Student: The target is a methylated-DNA--protein-cysteine methyltransferase from Chloroflexota, a DNA repair protein.

Its sequence is: MGITFGTLTETPLGEISFYAGDNGLRRVAFTTLDVLKKTDDIEEIRPSLTGLETIGILLTELNEYLFGIRKSFSVKIDLTSIGEFQRQVLNMTAEIPYGQVRTYGELAKELGKPGASRAVGSALGSNPMPIVIPCHRVIGSDGGLRGYTDGIQTKAFLLSLEGHVVESGKVTKVLEH

The starting antibody Fv is: VH: QVQLQESGAEVMKPGASVKISCKATGYLIAFYDTEWVKQRPGHGLEWIGEIEPSSGETYYNEKFKGKATFTADTSSNTAYMQLSSLTSEDSAVYYCARDNFYFDYWGQGTTLTVSS VL: DIELTQSPATLSVTPGDSVSLSCRASQSVDILLHWYQQKSHESPRLLIKYASDLHSGIPSRFSGSGSGTDFTLSINSVETEDFGMYFCQQAFDESSTFGGGTKLEIK

The predicted pose of the binder on its target:
């Protein structure tokens, strides 16, 4: 299987590295490329032509998003290696529009599992493609940010970039227009 | 740097109550759920329940409803568990842990001995 | 309730051996399965998250695999500091459950 890697070395969030295969984008991480390769135990067997196109699109779109220009991604994502429950949660999360938020409880309810807010949070905590799949848009019922795999400061930054006011670890309703 | 410091060992009489504290340093408890776990000698780990300190919301393992009560004080960055109507079966080590989708930091444990 | 069954209950090995510990769930927990180590007189320590992700600072001789109902923790070339208890934990529902544990001891 072909794999193509890419990185943005200097962003407001530090280095962001990613890789794509023959079916689209598979991974985004707030780390260096070398660390990502070790963490995921992934080899460069051969480049993927589709992967090269995907990485080229993501380099442009991610840069535009981080600088406030882009509000949605067109890059193709590959969830084929993701388990059924996690995939359901990630697909619902991918539908949350820029500048909006949902709660863990709301997502659990939409899955037909109103008592499963913790499972939803756990599935989001293992999101392989943060930003592109916008897990930062999922918050507690009180507006609390809860944890974030790459740090609560990153979640606060992304929410602020999207026009939310984040104070004392909570999203406020100041931007209700 | 993240550390959870529990209160010291307790020796209690049957029928009494005890309150175990879990003070966090290196993070704010308002941002993470705090979990409580029981371990009896020769037994495994048993989840008691959790508290979300920012909202005060709690969830208890059914086995511990009426036995354990969680509170939190975000201004002192400390979570608490009270155990009531103590019996010898409550003799155990009690842990608090930070929930970051998995329990990534644990307190050192509080040994509770309930003896007649 | 989701039950986690760990086997074997005890595993006696010599340092340098490679071992595998089993955790089986009574129903699917997807990849929401974590592994903890507890050495004698110590608190549990997170080893593996989401079935296979090595936690920061954990030696690479530890690895995890599985999804759904069947999970494995592997230790390549056991070291003397690895002896102790190993617990799996499911994070699929609100009633977070631990397995009964596997004791890894020196032969």
């Amino acid at each position: 299987m072909g794999i193509t890697f890419g990185t943005l070395t200097e962003t407001p969030l530090g280095e962001i590295s990613f890789y794509a295969g023959d079916n689209g984008l598979r991974r985004v991480a707030f780390t260096t490329l070398d660390v990502l390769k070790k963490t995921d135990d992934i080899e460069e067997i051969r480049p993927s032509l589709t992967g090269l196109e995907t990485i080229g699109i993501l380099l442009t779109e991610l840069n535009e998003y981080l600088f406030g220009i882009r509000k949605s991604f067109s890059v193709k994502i590959d969830l084929t290696s993701i388990g059924e429950f996690q995939r359901q949660v990630l697909n619902m999360t991918a539908e949350i529009p820029y500048g909006q938020v949902r709660t863990y409880g709301e997502l659990a309810k939409e899955l037909g599992k109103p008592g499963a807010s913790r499972a939803v949070g756990s599935a989001l905590g293992s999101n392989p493609m943060p930003i592109v799949i916008p897990c930062h848009r999922v918050i507690g019922s009180d507006g609390g940010l809860r944890g974030y795999t790459d740090g609560i400061q990153t979640k606060a930054f992304l929410l602020s970039l999207e026009g939310h006011v984040v104070e004392s670890g909570k999203v406020t309703k100041v931007l209700e227009h | 740097q993240v550390q959870l410091q529990e209160s010291g060992a307790e020796v209690m009489k049957p029928g009494a109550s005890v309150k175990i504290s879990c003070k966090a340093t290196g993070y704010l408890i308002a941002f993470y759920d705090t979990e409580w776990v029981k371990q009896r000698p020769g037994h495994g780990l048993e989840w008691i329940g959790e508290i979300e300190p920012s909202s005060g919301e709690t969830y208890y393992n059914e086995k511990f409803k009426g036995k354990a009560t969680f509170t939190a004080d975000t201004s002192s960055n400390t979570a608490y568990m009270q155990l009531s109507s103590l019996t010898s079966e409550d003799s155990a080590v009690y842990y608090c842990a930070r929930d970051n989708f998995y329990f990534d930091y644990w307190g050192q444990g509080t040994t509770l001995t309930v003896s007649s | 309730d989701i039950e986690l069954t760990q086997s074997p209950a005890t595993l006696s090995v010599t340092p340098g051996d490679s071992v595998s510990l089993s955790c089986r769930a009574s129903q699917s927990v997807d990849i929401l399965l974590h592994w903890y180590q507890q050495k004698s007189h110590e608190s549990p320590r997170l080893l593996i998250k989401y079935a296979s992700d090595l936690h920061s600072g954990i030696p690479s001789r530890f690895s995890g695999s599985g999804s759904g109902t069947d999970f494995t923790l592997s230790i390549n070339s056991v070291e003397t500091e690895d002896f102790g208890m190993y617990f799996c934990q499911q994070a699929f529902d609100e009633s977070s459950t631990f397995g009964g544990g596997t004791k890894l001891e020196i032969k």

Where is the site?

Tutor: It spans a helical face, including Phe85 and Arg118 to Ser126, and loops around Arg146 and Gly169. Structures and binding outcomes here are all computed, with nothing measured. HC and LC mark the antibody's heavy and light chains, and unprefixed residues are the target's. Numbering is sequential along each chain. Each trial is compared with the best design so far, the reference.

Student: Trial 1 changes LC Tyr50 to Trp. What happens?

Tutor: The tyrosine lies against Ser122, Gly125 and Ser126 and hydrogen-bonds to the Ser122 backbone. The substitution is predicted to be tolerated, without gain, so the reference stays. Tryptophan keeps Gly125 and Ser126, while both it and HC Phe101 lose Ser122, suggesting those contacts are dispensable.

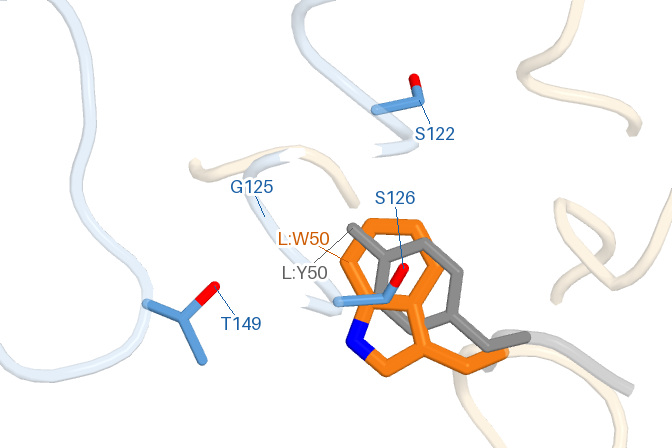
LC Tyr50 to Trp near Ser122, Gly125 and Ser126, with the old side chain gray, the new orange and target residues blue. The close-ups each come from a single predicted structure, whose polar contacts are dashed; only those that persist from model to model count as bonds in the text.

Student: Trial 2 changes HC Asp33 to Ser and HC Asp99 to Asn.

Tutor: These aspartates form salt bridges with Arg146 and Arg118, respectively. Predicted binding is about level, and neither substitution is kept. Both bridges disappear, but HC Glu52 still pairs with Arg146, and HC Glu35 and HC Glu50 with Arg118, which may cushion the removal.

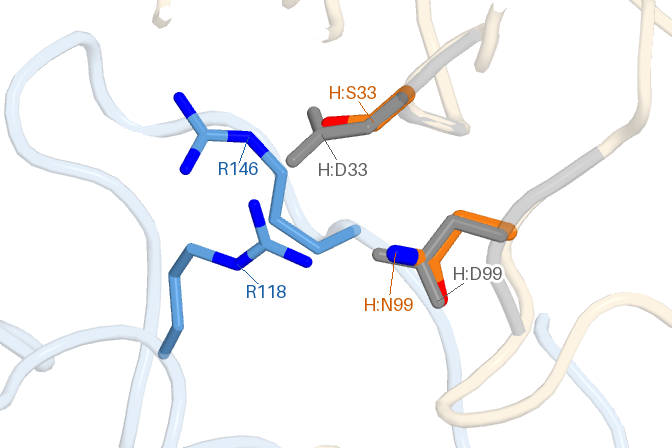
HC Asp33 to Ser and HC Asp99 to Asn, with Arg118 and Arg146.

Student: What about trial 3, LC Ser96 to Ile?

Tutor: The serine only grazes Arg118. This is a predicted gain and becomes the reference. Isoleucine rests against Arg118, probably giving the arginine's long side chain more nonpolar support, although LC Asp30 loses its hydrogen bond to the Gln86 backbone.

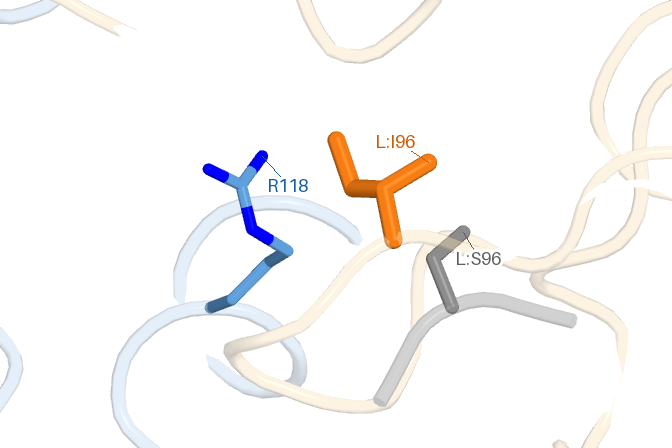
LC Ser96 to Ile beside Arg118.

Student: Trial 4 pairs HC Tyr32 to Glu with LC Tyr50 to Arg.

Tutor: HC Tyr32 touches Gly147 and Ile152, while LC Tyr50 covers Ser122, Gly125 and Ser126. The pair is predicted to be damaging and is dropped. The antibody can no longer be placed reliably, so new contacts are unknown. Flexible charged side chains may be poor replacements for rings on these uncharged patches.

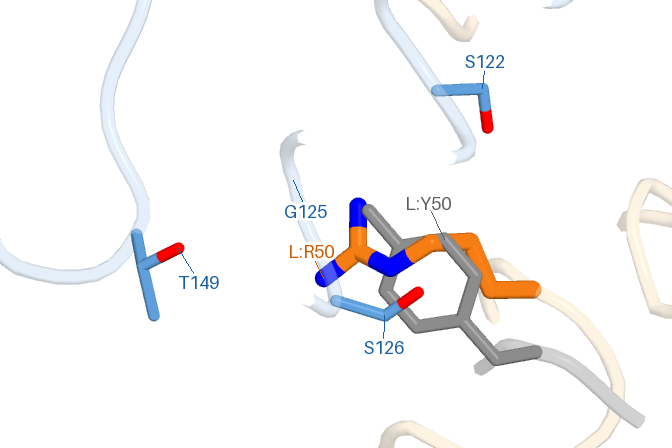
LC Tyr50 to Arg, with Ser122, Gly125 and Ser126.

Student: Trial 5 takes HC Phe101 to Pro and LC Asp30 to Thr.

Tutor: The phenylalanine spreads across Gly121, Ser122, Gly125, Gly147 and Tyr148; the aspartate touches Phe85 and hydrogen-bonds to its backbone. A large predicted loss follows, and the reference stands. No dependable pose emerges. Glycines let a ring approach the backbone closely, and proline probably cannot fill that space, though either substitution could be responsible.

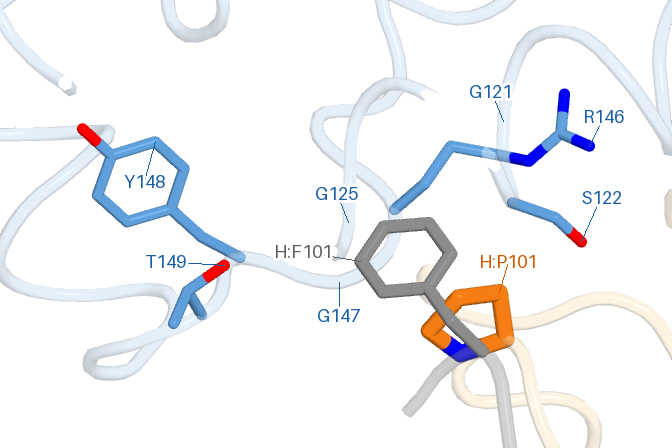
HC Phe101 to Pro among Gly121, Gly125, Gly147 and Tyr148.

Student: And trial 6, HC Tyr32 to Gln with HC Asn100 to His?

Tutor: The tyrosine meets Gly147 and Ile152, and the asparagine brushes Gly147, Tyr148 and Thr149. Together the substitutions are predicted to be severely damaging and are discarded. The binding geometry is uncertain. Losing the ring, or crowding the target loop with histidine, might explain it.

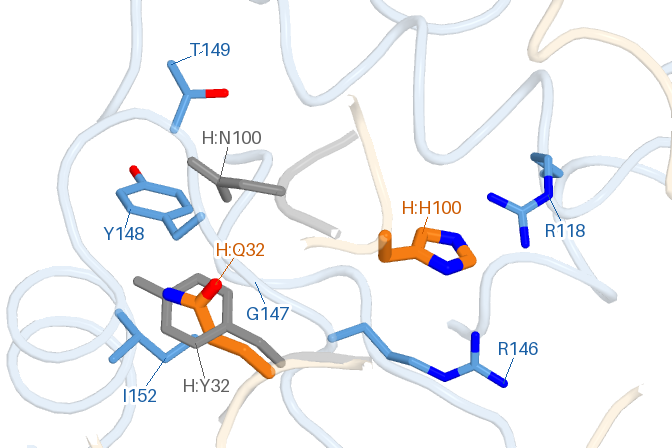
HC Tyr32 to Gln and HC Asn100 to His, overlaid on the reference pose near Gly147, Tyr148 and Ile152.

Student: Trial 8 alters the same asparagine, but first, what does trial 7 do, with HC Phe101 to Thr and LC Leu32 to Met?

Tutor: The phenylalanine covers the glycine-rich patch, and the leucine contacts Ala119 and Ser122. The predicted loss is large, so neither carries forward. There is no trustworthy pose to inspect. As in trial 5, removing the ring is a plausible cause, but it is not isolated.

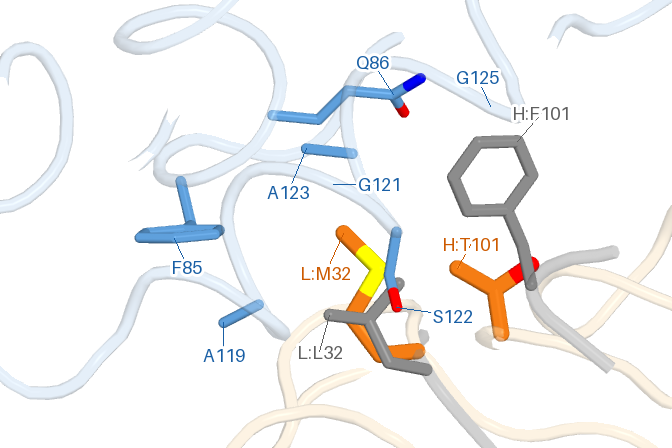
HC Phe101 to Thr and LC Leu32 to Met, with Ala119, Gly121, Ser122 and Gly125.

Student: Trial 8 combines HC Ser54 to Lys and HC Asn100 to Tyr.

Tutor: The serine skims Ser168 and Lys170, and the asparagine skims Gly147 to Thr149. This pair brings a large predicted loss and is rejected. The complex is too uncertain to assign contacts. Lysine might repel Lys170, or tyrosine might be too bulky beside the loop.

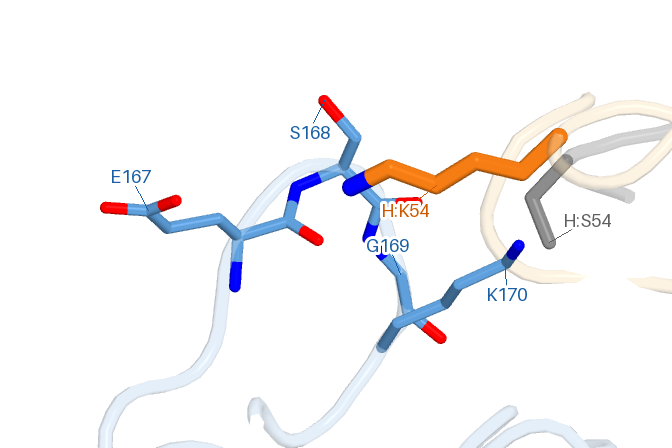
HC Ser54 to Lys, overlaid on the reference pose near Ser168 and Lys170.

Student: In trial 9, the substitutions are LC Tyr50 to Gln and LC Ala91 to Trp.

Tutor: Both original residues hydrogen-bond with Ser122, the alanine through its own backbone, and the tyrosine also lies along the helix. The combination is predicted to be strongly damaging, leaving the reference unchanged. Without a reliable pose, lost aromatic contact and crowding by tryptophan both remain possible explanations.

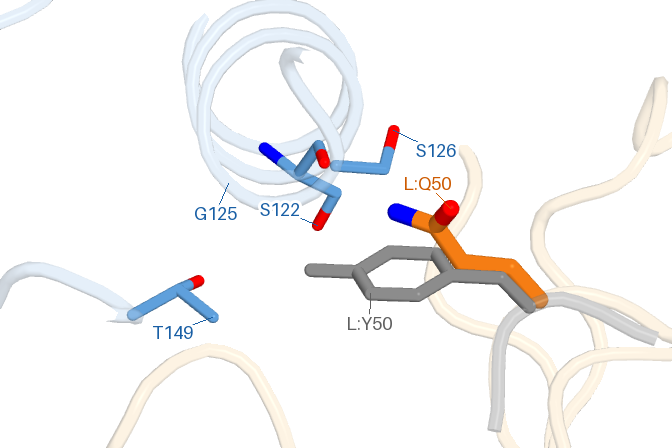
LC Tyr50 to Gln, overlaid on the reference pose near Ser122, Gly125 and Ser126.

Student: How does trial 10, LC Glu94 to Tyr, fare?

Tutor: The glutamate hydrogen-bonds to the backbones of Ser117 and Arg118. The prediction is essentially neutral, so it stays for now. Tyrosine leans on Arg118 and bonds to it through its own backbone, apparently an even trade.

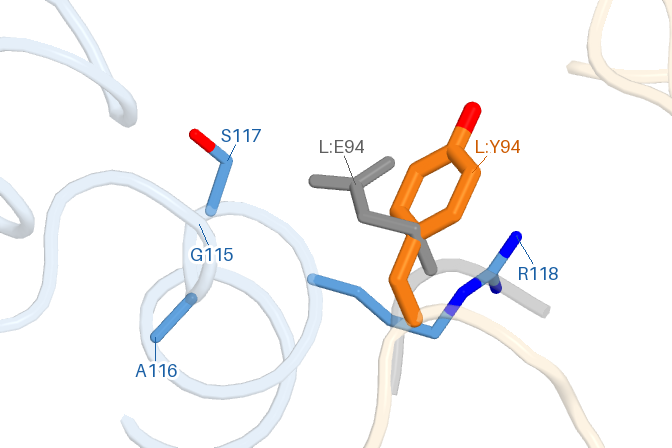
LC Glu94 to Tyr beside Ser117 and Arg118.

Student: Trial 11 changes HC Ala30 to Asn and LC Ile31 to Arg.

Tutor: Both make only glancing contact, the alanine with Ser168 and Gly169, the isoleucine with Gln86 and Ser126. The pair is predicted to be advantageous and joins the reference. The new side chains also hardly reach the target, so their contacts do not explain the result. Elsewhere, LC Asp30 regains its Gln86 bond and LC Glu94 meets Gly115, perhaps reflecting a small shift.

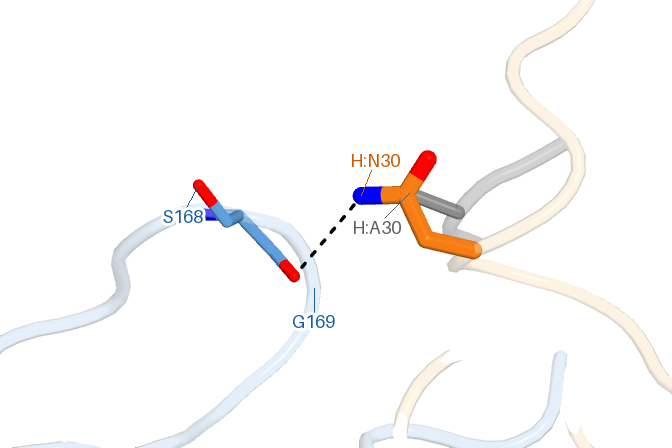
HC Ala30 to Asn near Ser168 and Gly169.

Student: Trial 12 has HC Tyr102 to Phe and LC Ile96 to Val.

Tutor: The tyrosine just reaches Thr149, and the isoleucine supports Arg118. The pair is predicted to be tolerated, with no advantage, and is not adopted. Both contacts persist, as might be expected of such conservative substitutions.

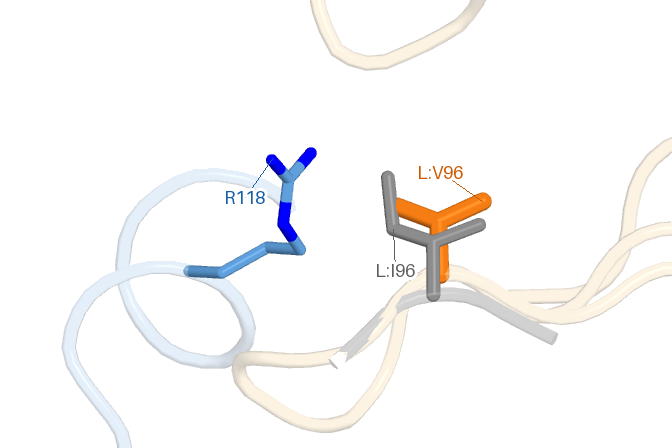
LC Ile96 to Val beside Arg118.

Student: What of trial 13, HC Phe101 to Tyr with LC Glu94 to Tyr?

Tutor: The phenylalanine occupies the glycine-rich patch; the glutamate touches Gly115 and bonds to the Ser117 and Arg118 backbones. The result is a predicted loss, so the reference holds. HC Tyr101 keeps the ring contacts and adds hydrogen bonds to Tyr104 and the Gly147 backbone. LC Tyr94 behaves as in trial 10, where it is neutral, so suspicion falls on HC Tyr101. Burying its hydroxyl may cost more than those bonds repay.

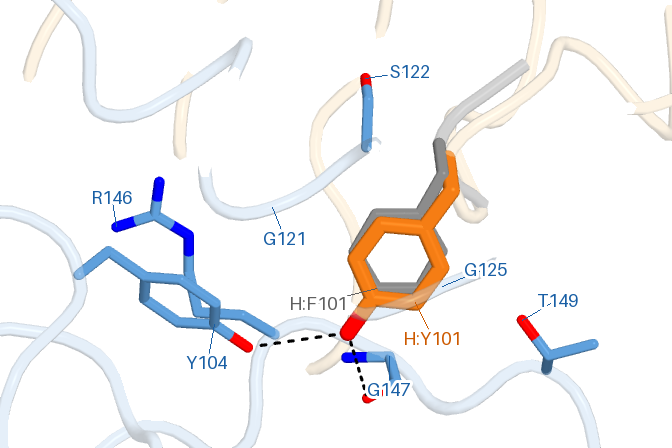
HC Phe101 to Tyr, with Tyr104, Gly121, Gly125 and Gly147.

Student: Trial 14 changes HC Phe31 to Tyr and HC Glu52 to Tyr.

Tutor: The phenylalanine contacts Ile152 and Gly169 and shares a backbone hydrogen bond with Gly147; the glutamate forms a salt bridge with Arg146. A predicted gain makes this the reference. HC Tyr31 adds contact with Leu145. HC Tyr52 lies against Gly144 and Arg146 and hydrogen-bonds to the backbones of Leu145, Arg146 and Gly169. HC Tyr32 gains contact with Ile152, and HC Glu57 now pairs with Arg146, despite approaching the like-charged Asp142. Fuller coverage of these loops probably helps, though neither substitution can be credited alone.

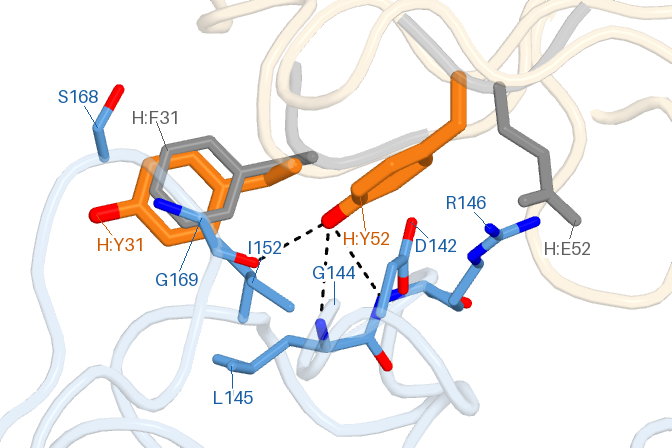
HC Phe31 to Tyr and HC Glu52 to Tyr, with Leu145, Arg146, Ile152 and Gly169.

Student: Trial 15 pairs LC Leu32 to Phe with LC Glu94 to Tyr.

Tutor: The leucine touches Ala119 and Ser122, and the glutamate engages Gly115, Ser117 and Arg118. This is predicted to be advantageous, and both are kept. LC Phe32 extends the contact to Phe85 and Ala123, while LC Tyr94 rests on Arg118. LC Asp30 loses its Phe85 packing and Gln86 bond, and LC Tyr50 its Ser122 bond. Given trial 10, the phenylalanine's broader nonpolar contact is the likelier cause, but it is never tested alone.

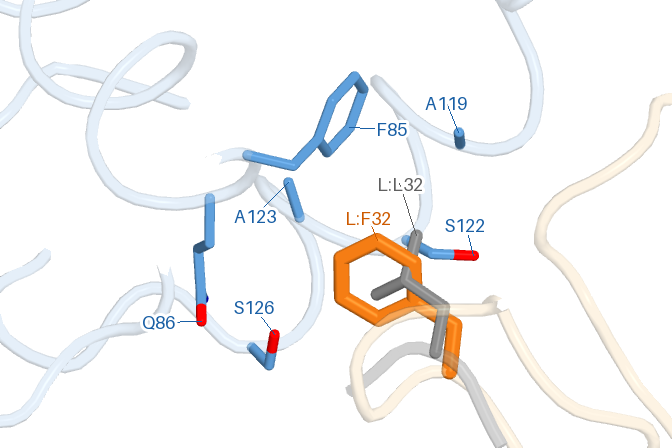
LC Leu32 to Phe among Phe85, Ala119, Ser122 and Ala123.

Student: Which design is best overall?

Tutor: The one from trial 15, a large predicted gain over the start. It carries HC Asn30, HC Tyr31, HC Tyr52, LC Arg31, LC Phe32, LC Tyr94 and LC Ile96.

Its sequence is: VH: QVQLQESGAEVMKPGASVKISCKATGYLINYYDTEWVKQRPGHGLEWIGEIYPSSGETYYNEKFKGKATFTADTSSNTAYMQLSSLTSEDSAVYYCARDNFYFDYWGQGTTLTVSS VL: DIELTQSPATLSVTPGDSVSLSCRASQSVDRFLHWYQQKSHESPRLLIKYASDLHSGIPSRFSGSGSGTDFTLSINSVETEDFGMYFCQQAFDYSITFGGGTKLEIK

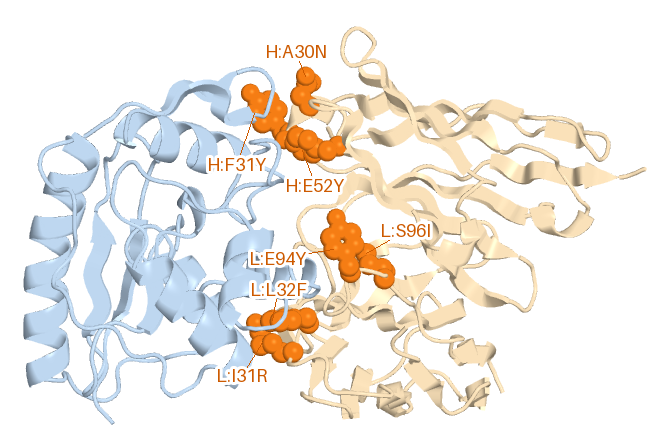
The final complex, with the target pale blue, the binder pale orange and side chains that differ from the start as orange spheres.

Student: So what does this target want from a binder?

Tutor: The predictions favor aromatic rings over its small residues and exposed backbone: HC Phe101 on the glycine-rich patch, LC Phe32 by Phe85 and Ala119, Tyr or Trp at LC 50, and tyrosines at HC 31, 32 and 52 around the Arg146 loop. Arg118 suits a branched nonpolar neighbor, Ile or Val, at LC 96. Acidic HC residues 33, 50, 57 and 99 pair with the two arginines, though not every bridge seems necessary.

The predictions disfavor nonaromatic replacements at HC 32, HC 101 and LC 50, an added hydroxyl at HC 101, and extra bulk at HC 100 or LC 91. Those warnings all come from paired substitutions, so each remains tentative.